Designing a minibinder against a Brassica zinc-binding domain protein

A tryptophan on one of the target's helices, offering both a broad nonpolar face and a hydrogen-bond donor, was the most distinctive residue of this site. The target was a reverse transcriptase zinc-binding domain-containing protein from Brassica, possibly just one domain of it. All structures and outcomes here were computed, and none was measured.

Target sequence: MVWFATLNRLPTRSRLASWDLNINKCCCLCSTEDEVRDHLFLKCRFSTQIWTLALARIDPAQTGFITWAELLSWCRFSTQAAPASLRRLLTHGMVFHLWRQRNNVLHNNVHLSPLQVFKLMDRDIRNAITARQHKRNFRGLMCLWIR

Starting binder, 89 residues: SKKERLARLYDKAQDVMNEYMEKVHAFVLSEDPTDEEAENFLDDFEENSKKFQDVLKEVENASPEDKEAAEILKGDFMDMMESVHELLL

The two are predicted to dock like this:
């Protein structure tokens, strides 16, 4: 997941505020902390609710992530119950849907709940697995994702 | 004003990033691509990167105040584009 290594450089509201543009840097998903990468994607109470739902399916011993390095390390690790291919799909889904929901709130005033966002992500993960079911490393992932 | 110019630059960078995120997501959801389809996606990605670079070139010809912010955004976006390239390889 090298793609995630650059997400610290996303033009988040906190990064834009560092340019003295007089922009409110508060996270729009929780309204209580600054919008920085590790907060938006990992530590925000909105995001952790979705992580809890997803991790309960595939790796219940993992209680979430505090740092981006911890997330990347987890994505590279593989077990029979949580293969790396499934971890990468989940991580992509989380990053995409949290970024999209942040934009929904900021630009369109659309407030989905964590459960609604989880259901959208769940549908995407199922579709991605189905599209790849002929591949060896994706056969059987549906049984692991749907429990 | 400087604030207005930088806000427009931020909005343009945001738009390119949002388009990029949607294209990557659509590629991830697609059926297993052939090598040709994967190369076509990388070509589209490079085209988007060039659009962002063209915007930053316009800012580079502006006042010194705008050049500093433009260089920061350029570096951030180039790092992101490189990481996506590595992910798809």
């Amino acid at each position: 997941m090298v793609w995630f290594a650059t997400l610290n450089r996303l033009p988040t509201r906190s990064r834009l505020a560092s340019w003295d543009l007089n922009i409110n840097k508060c996270c729009c998903l929780c309204s209580t902390e600054d919008e920085v990468r590790d907060h938006l994607f990992l530590k925000c109470r909105f995001s952790t609710q979705i992580w809890t739902l997803a991790l309960a399916r595939i790796d219940p011993a993992q209680t979430g992530f505090i740092t981006w390095a911890e997330l990347l390390s987890w994505c590279r690790f593989s077990t029979q119950a949580a293969p790396a291919s499934l971890r990468r799909l989940l991580t992509h889904g989380m990053v995409f849907h949290l970024w999209r929901q942040r934009n929904n709130v900021l630009h369109n005033n659309v407030h989905l709940s964590p459960l609604q966002v989880f259901k959208l992500m769940d549908r995407d993960i199922r579709n991605a697995i189905t599209a790849r079911q002929h591949k060896r490393n994706f056969r059987g992932l549906m049984c692991l994702w749907i429990r | 004003s400087k604030k207005e110019r930088l806000a427009r630059l931020y909005d343009k960078a945001q738009d390119v990033m949002n388009e990029y995120m949607e294209k990557v997501h659509a590629f991830v959801l697609s059926e297993d691509p052939t090598d040709e389809e994967a190369e076509n996606f990388l070509d589209d990605f490079e085209e988007n990167s060039k659009k962002f670079q063209d915007v930053l070139k316009e800012v580079e010809n502006a006042s010194p105040e705008d050049k500093e912010a433009a260089e920061i955004l350029k570096g951030d976006f180039m790092d992101m584009m490189e990481s996506v390239h590595e992910l798809l390889l």

The binder approached mainly with helices 1 and 4, the first lying along the target's Trp99, Phe96 and His92, the other near its Trp19 and Arg15. Each variant changed the binder and was compared with the baseline, the best design up to that point.

For M80T, the predicted binding outlook was neutral, and the baseline stayed. In helix 4, methionine had only grazed the target's Thr6 and Leu10. Threonine still brushed Thr6 in a shifted pose, so there was probably little packing to lose.

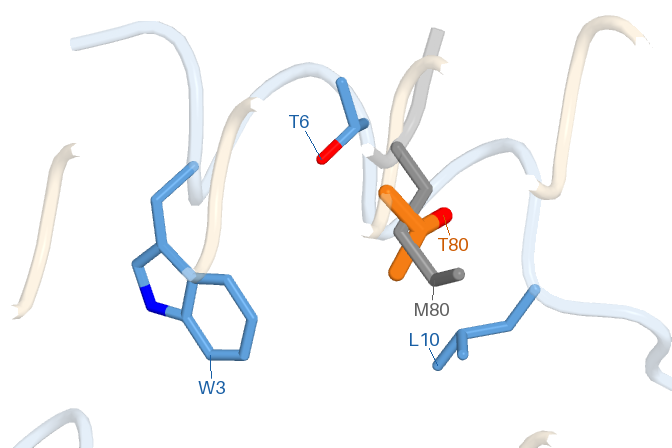
M80T beside target Trp3, Thr6 and Leu10, with the old side chain gray, the new one orange and target residues blue. Here and below, any dashes link polar atoms that lie close in one sampled model; the description keeps to bonds found in a majority of the models.

Next, L6R/L29H lowered predicted binding and was dropped. These helix 1 leucines had packed against the target's Leu21 and Asp124, respectively, and the variant could not be placed reliably. Both replacements were more polar, but neither could be blamed individually.

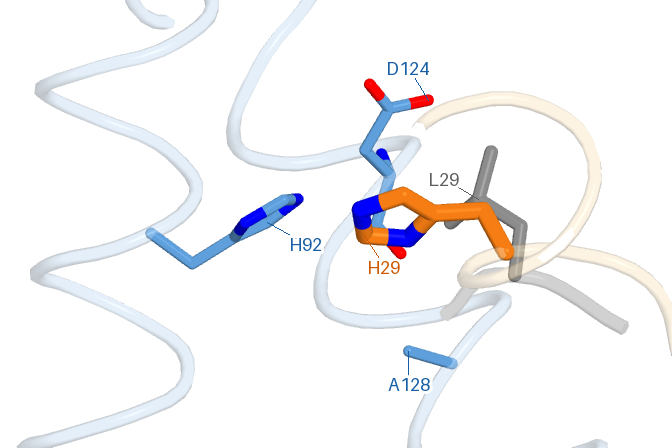
L29H with target His92, Asp124 and Ala128.

Once E22D was made, the modelled interaction was preserved, and the baseline stood. The shorter helix 1 acid kept its salt bridge to the target's Arg100 but no longer lay against Phe96, a contact that appeared dispensable.

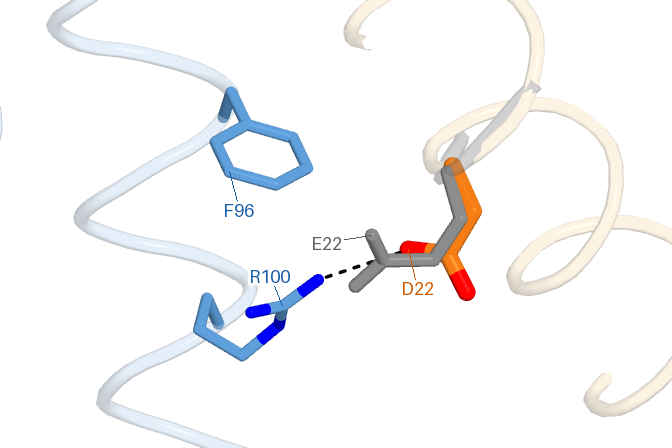
E22D with target Phe96 and Arg100.

In the H25Y variant, the predicted interaction was strengthened, making it the new baseline. This helix 1 histidine had hydrogen-bonded to the target's His92 and Asp124 and packed on Phe96 and Asp124. As the pose shifted, tyrosine packed across Gly93, Phe96, His97 and Asp124 and hydrogen-bonded to the last two. Its larger ring probably filled the space beside the glycine while its hydroxyl met polar partners.

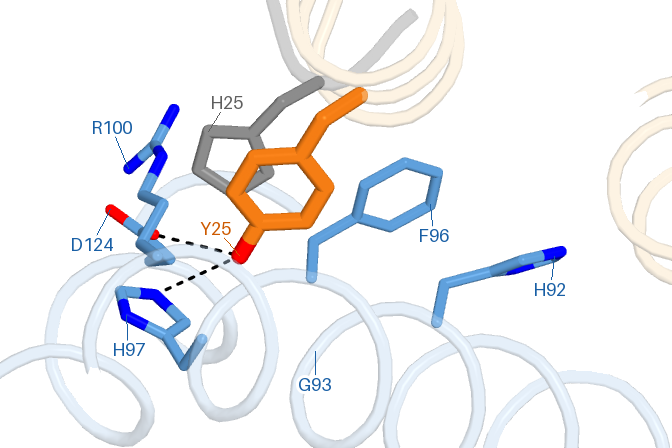
H25Y among target His92, Gly93, Phe96, His97 and Asp124.

For D79E, the computed outlook was positive, and the change was carried forward. Aspartate in helix 4 had touched the target's Thr6 and Arg9 and formed a salt bridge with the latter. Glutamate instead packed on Asn8 and Arg9 and hydrogen-bonded to the backbone of Arg9 and Leu10, which its extra methylene plausibly brought within reach.

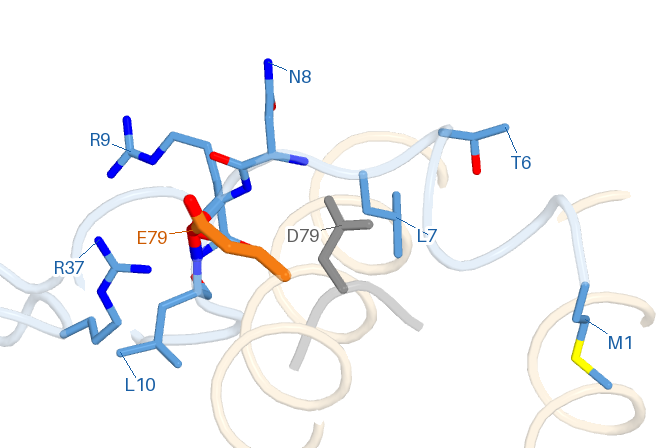
D79E with target Thr6, Asn8, Arg9 and Leu10.

The pair L29A/L87M sharply lowered predicted binding and was discarded. The binder's Leu29 had rested on the target's Asp124, while its Leu87, in helix 4, had nestled among the target's Trp68, Thr91, His92 and Val95. No dependable pose remained. Either shortening one leucine or swapping the other for flexible methionine could have spoiled the fit.

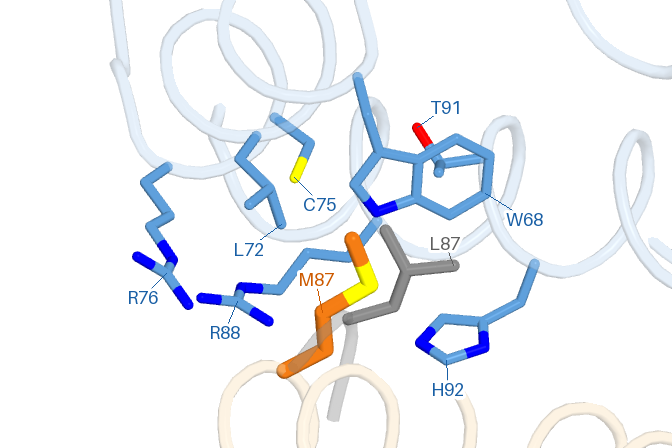
L87M, overlaid on the earlier pose, with target Trp68, Leu72, Thr91 and His92.

With Y25R/D76A made, the modelled interaction was severely undermined, so the baseline stayed. The changes removed the binder's tyrosine ring from beside the target's Phe96 and His97, along with a helix 4 salt bridge to the target's Arg15. The complex could not be modelled with confidence, and the two losses could not be separated.

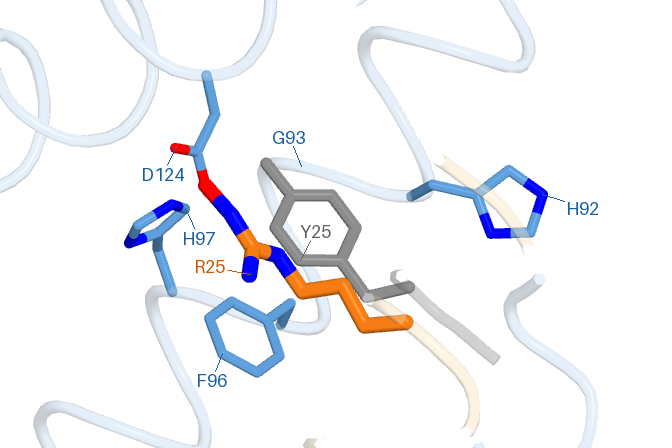
Y25R with target His92, Gly93, Phe96, His97 and Asp124.

In the N18D variant, the predicted interaction was preserved, and the change was not kept. Aspartate in helix 1 retained asparagine's hydrogen bonds to the target's Trp99 and Asn103. The two side chains are similar in size, and both carry an oxygen that can accept from an indole or an amide.

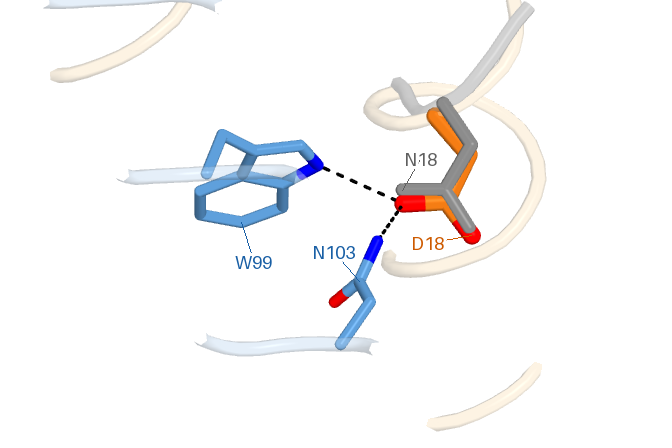
N18D with target Trp99 and Asn103.

M78W had a neutral predicted binding outlook and was set aside. The helix 4 methionine had skimmed the target's Trp3 and Phe4, and tryptophan found no lasting partner. Having aromatic neighbours did not ensure that an added ring would pack.

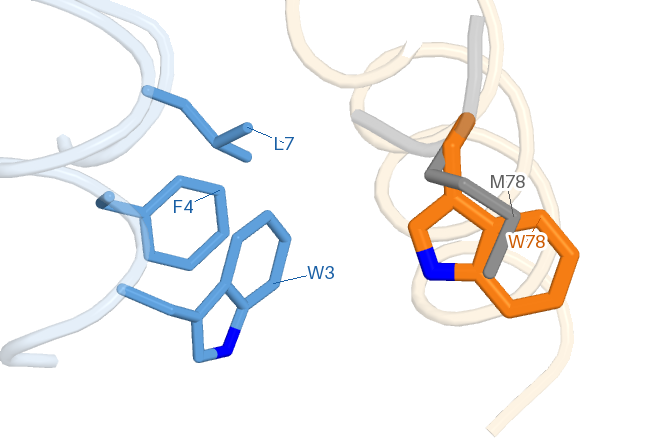
M78W near target Trp3, Phe4 and Leu7.

The G75A change kept predicted binding steady, leaving the baseline in place. Neither residue at this helix 4 position touched the target consistently, although the pose moved. Alanine generally suits helices better than glycine, but no benefit showed.

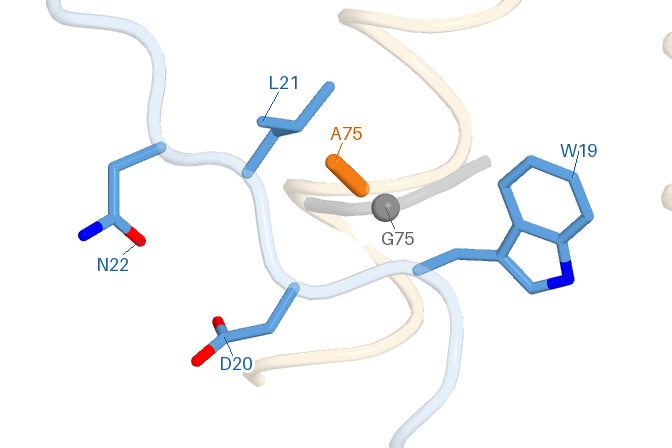
G75A, with the old binder overlaid on the new pose, and target Trp19, Asp20, Leu21 and Asn22.

Once I72L/L87F was made, the computed interaction was badly undermined, and the variant was dropped. In helix 4, Ile72 had packed against the target's Arg15, Leu16 and Trp19, whereas leucine scarcely reached Trp19. In the shifted pose, the binder's Phe87 lay on the target's Trp3, away from the pocket by Trp68 and His92. The ring may have been too bulky for that pocket, though both positions lost packing.

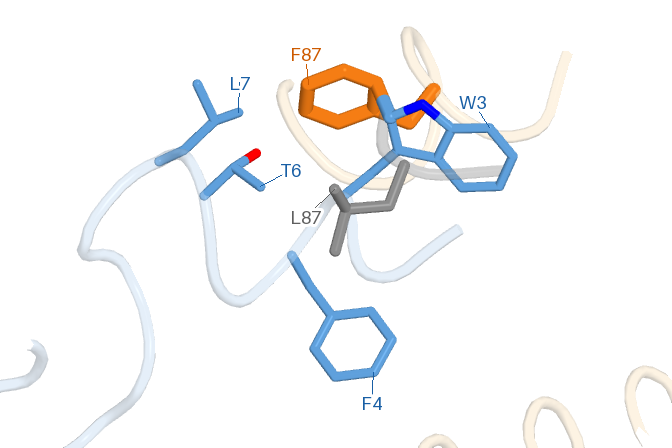
L87F, with the old binder overlaid on the new pose, and target Trp3, Phe4, Thr6 and Leu7.

In the A7R/A13Q variant, the predicted interaction was strengthened, and both changes entered the baseline. Neither helix 1 alanine had held a contact with the target. Arg7 now hydrogen-bonded to the backbone of the target's Asn22, while the binder's Gln13 remained unengaged. Arginine's reach offered a plausible explanation, but it was not tested alone.

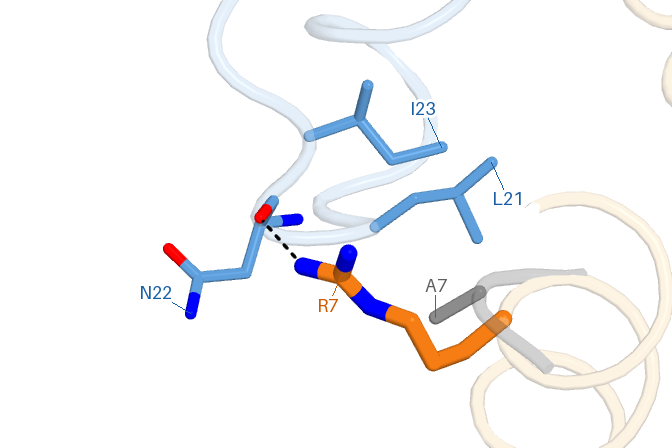
A7R with target Leu21, Asn22 and Ile23.

For Q14E/G75A, the predicted outlook was negative, and the baseline stood. In helix 1, glutamine's hydrogen bond to the target's Arg102 became a salt bridge, and glutamate also bonded to and packed on His107. The binder's Ala75 still had no steady partner. The pose shifted, however, separating the binder's Tyr10 from the target's Ile23 and its Leu87 from the target's Val95. These losses may have outweighed the new charge pair.

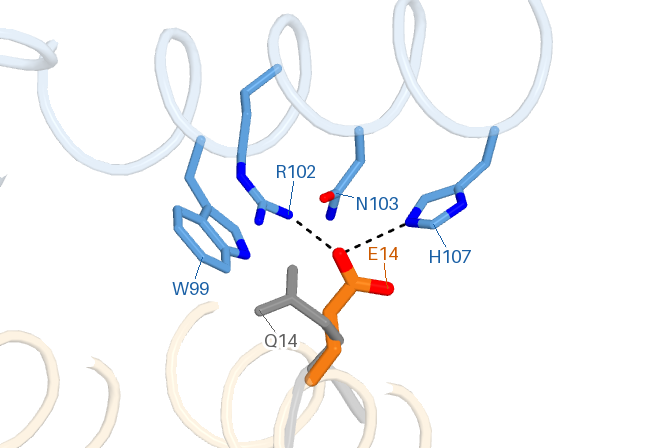
Q14E, with the old binder overlaid on the new pose, and target Trp99, Arg102, Asn103 and His107.

Applied to the current baseline, Y25R/D76A greatly lowered predicted binding and was rejected. In a shifted pose, the binder's Arg25 paired with the target's Asp124 and touched Phe96, but lost the rest of the ring's packing and sat near the like-charged Arg100. The binder's Asp76 had by now only grazed the target's Arg13, and alanine there packed on Pro11. This pointed toward the lost tyrosine as the larger problem, without isolating it.

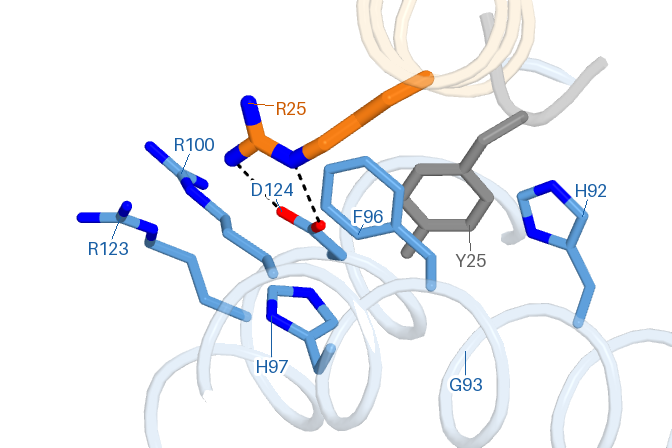
Y25R with target His92, Phe96, His97, Arg100 and Asp124.

Once E47K/A70Y was made, the modelled interaction was strengthened, giving a new baseline. Neither position, in helices 2 and 4 respectively, contacted the target steadily before or after. Elsewhere, the binder's Lys3, Leu6 and Asp76 gained contacts with the target's Asp20 backbone, Trp19 and Thr12, respectively. Direct contacts by the changed residues did not explain the gain.

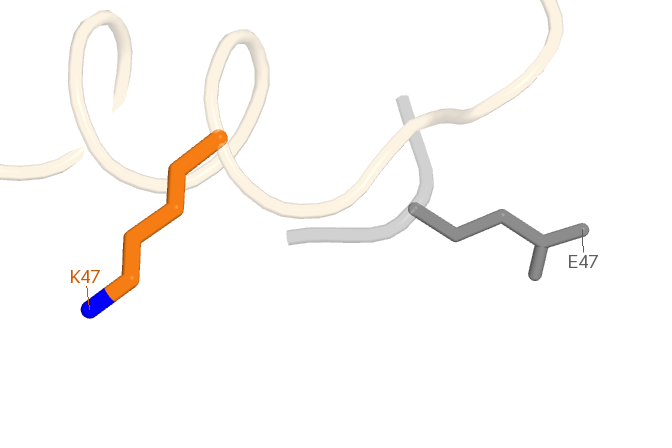
E47K, with the old binder overlaid on the new pose and no target residue close enough to draw.

In the N18A variant, the predicted interaction was drastically weakened, and the binder kept Asn18. Alanine could not form the hydrogen bonds to the target's Trp99 and Asn103, and no reliable pose emerged. Since aspartate had been tolerated, the need seemed to be a short hydrogen-bonding side chain, charged or not.

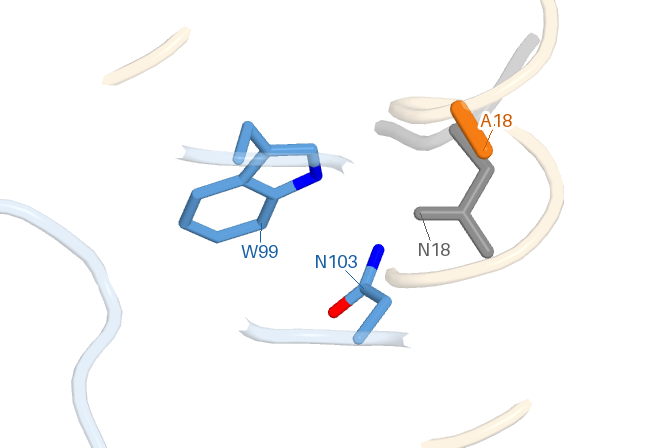
N18A with target Trp99 and Asn103.

For E31Q/A69G, the computed binding outlook was neutral, and neither change was kept. The binder's loop residue 31 bonded to the target's Arg132 through its backbone, which glutamine could do equally well. In helix 4, glycine gave up most of alanine's contact with the target's Trp19, at no evident net cost.

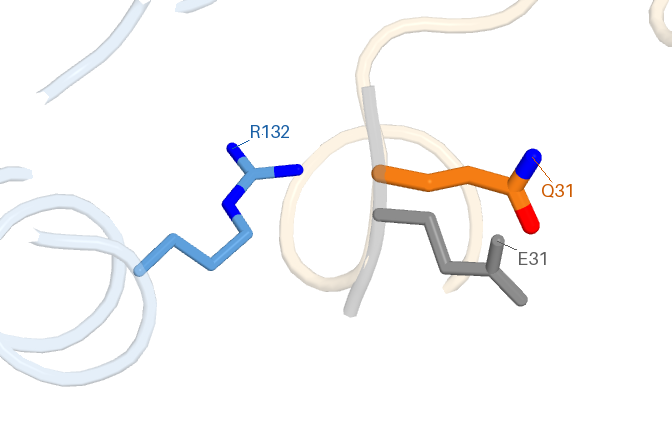
E31Q with target Arg132.

The V28I/L29M changes kept predicted binding steady and were not adopted. In helix 1, isoleucine packed on the target's His92 as valine had, and methionine traded leucine's contact with the target's Asp124 for one with Leu89. Both kept their backbone bonds to the target's Arg132, suggesting room for similar nonpolar side chains.

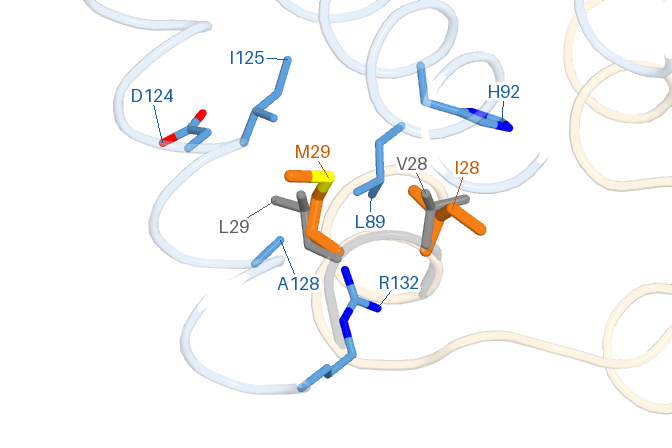
V28I/L29M with target Leu89, His92, Asp124 and Arg132.

The best design overall combined H25Y, D79E, A7R/A13Q and E47K/A70Y. Its interface was modelled with confidence, and it was predicted to bind far better than the start.

Final binder: SKKERLRRLYDKQQDVMNEYMEKVYAFVLSEDPTDEEAENFLDDFEKNSKKFQDVLKEVENASPEDKEAYEILKGDFMEMMESVHELLL

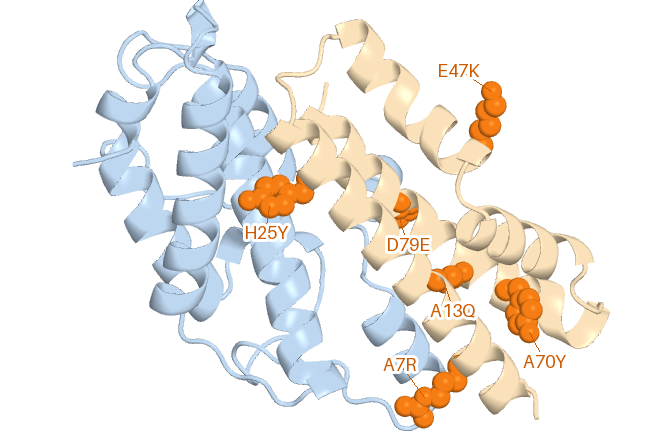
The final complex, with the target pale blue, the binder pale orange and side chains differing from the start as orange spheres.

Against this target, the predictions favored a short hydrogen-bonding side chain at binder position 18, facing the target's Trp99 and Asn103, and tyrosine at 25, packed by the target's Gly93, Phe96 and His97 and bonded to Asp124. They also preferred glutamate to aspartate at binder position 79, although its contacts did not persist in the final model.

Paired changes gave less certain support for the binder's Leu87 in the pocket by the target's Trp68 and His92, its Ile72 on the target's Trp19, sizeable nonpolar residues at binder positions 6 and 29, and arginine at 7. The predictions argued against stripping the polar group from position 18, reshaping Ile72 and Leu87 together, or assuming that a new salt bridge would repay lost packing.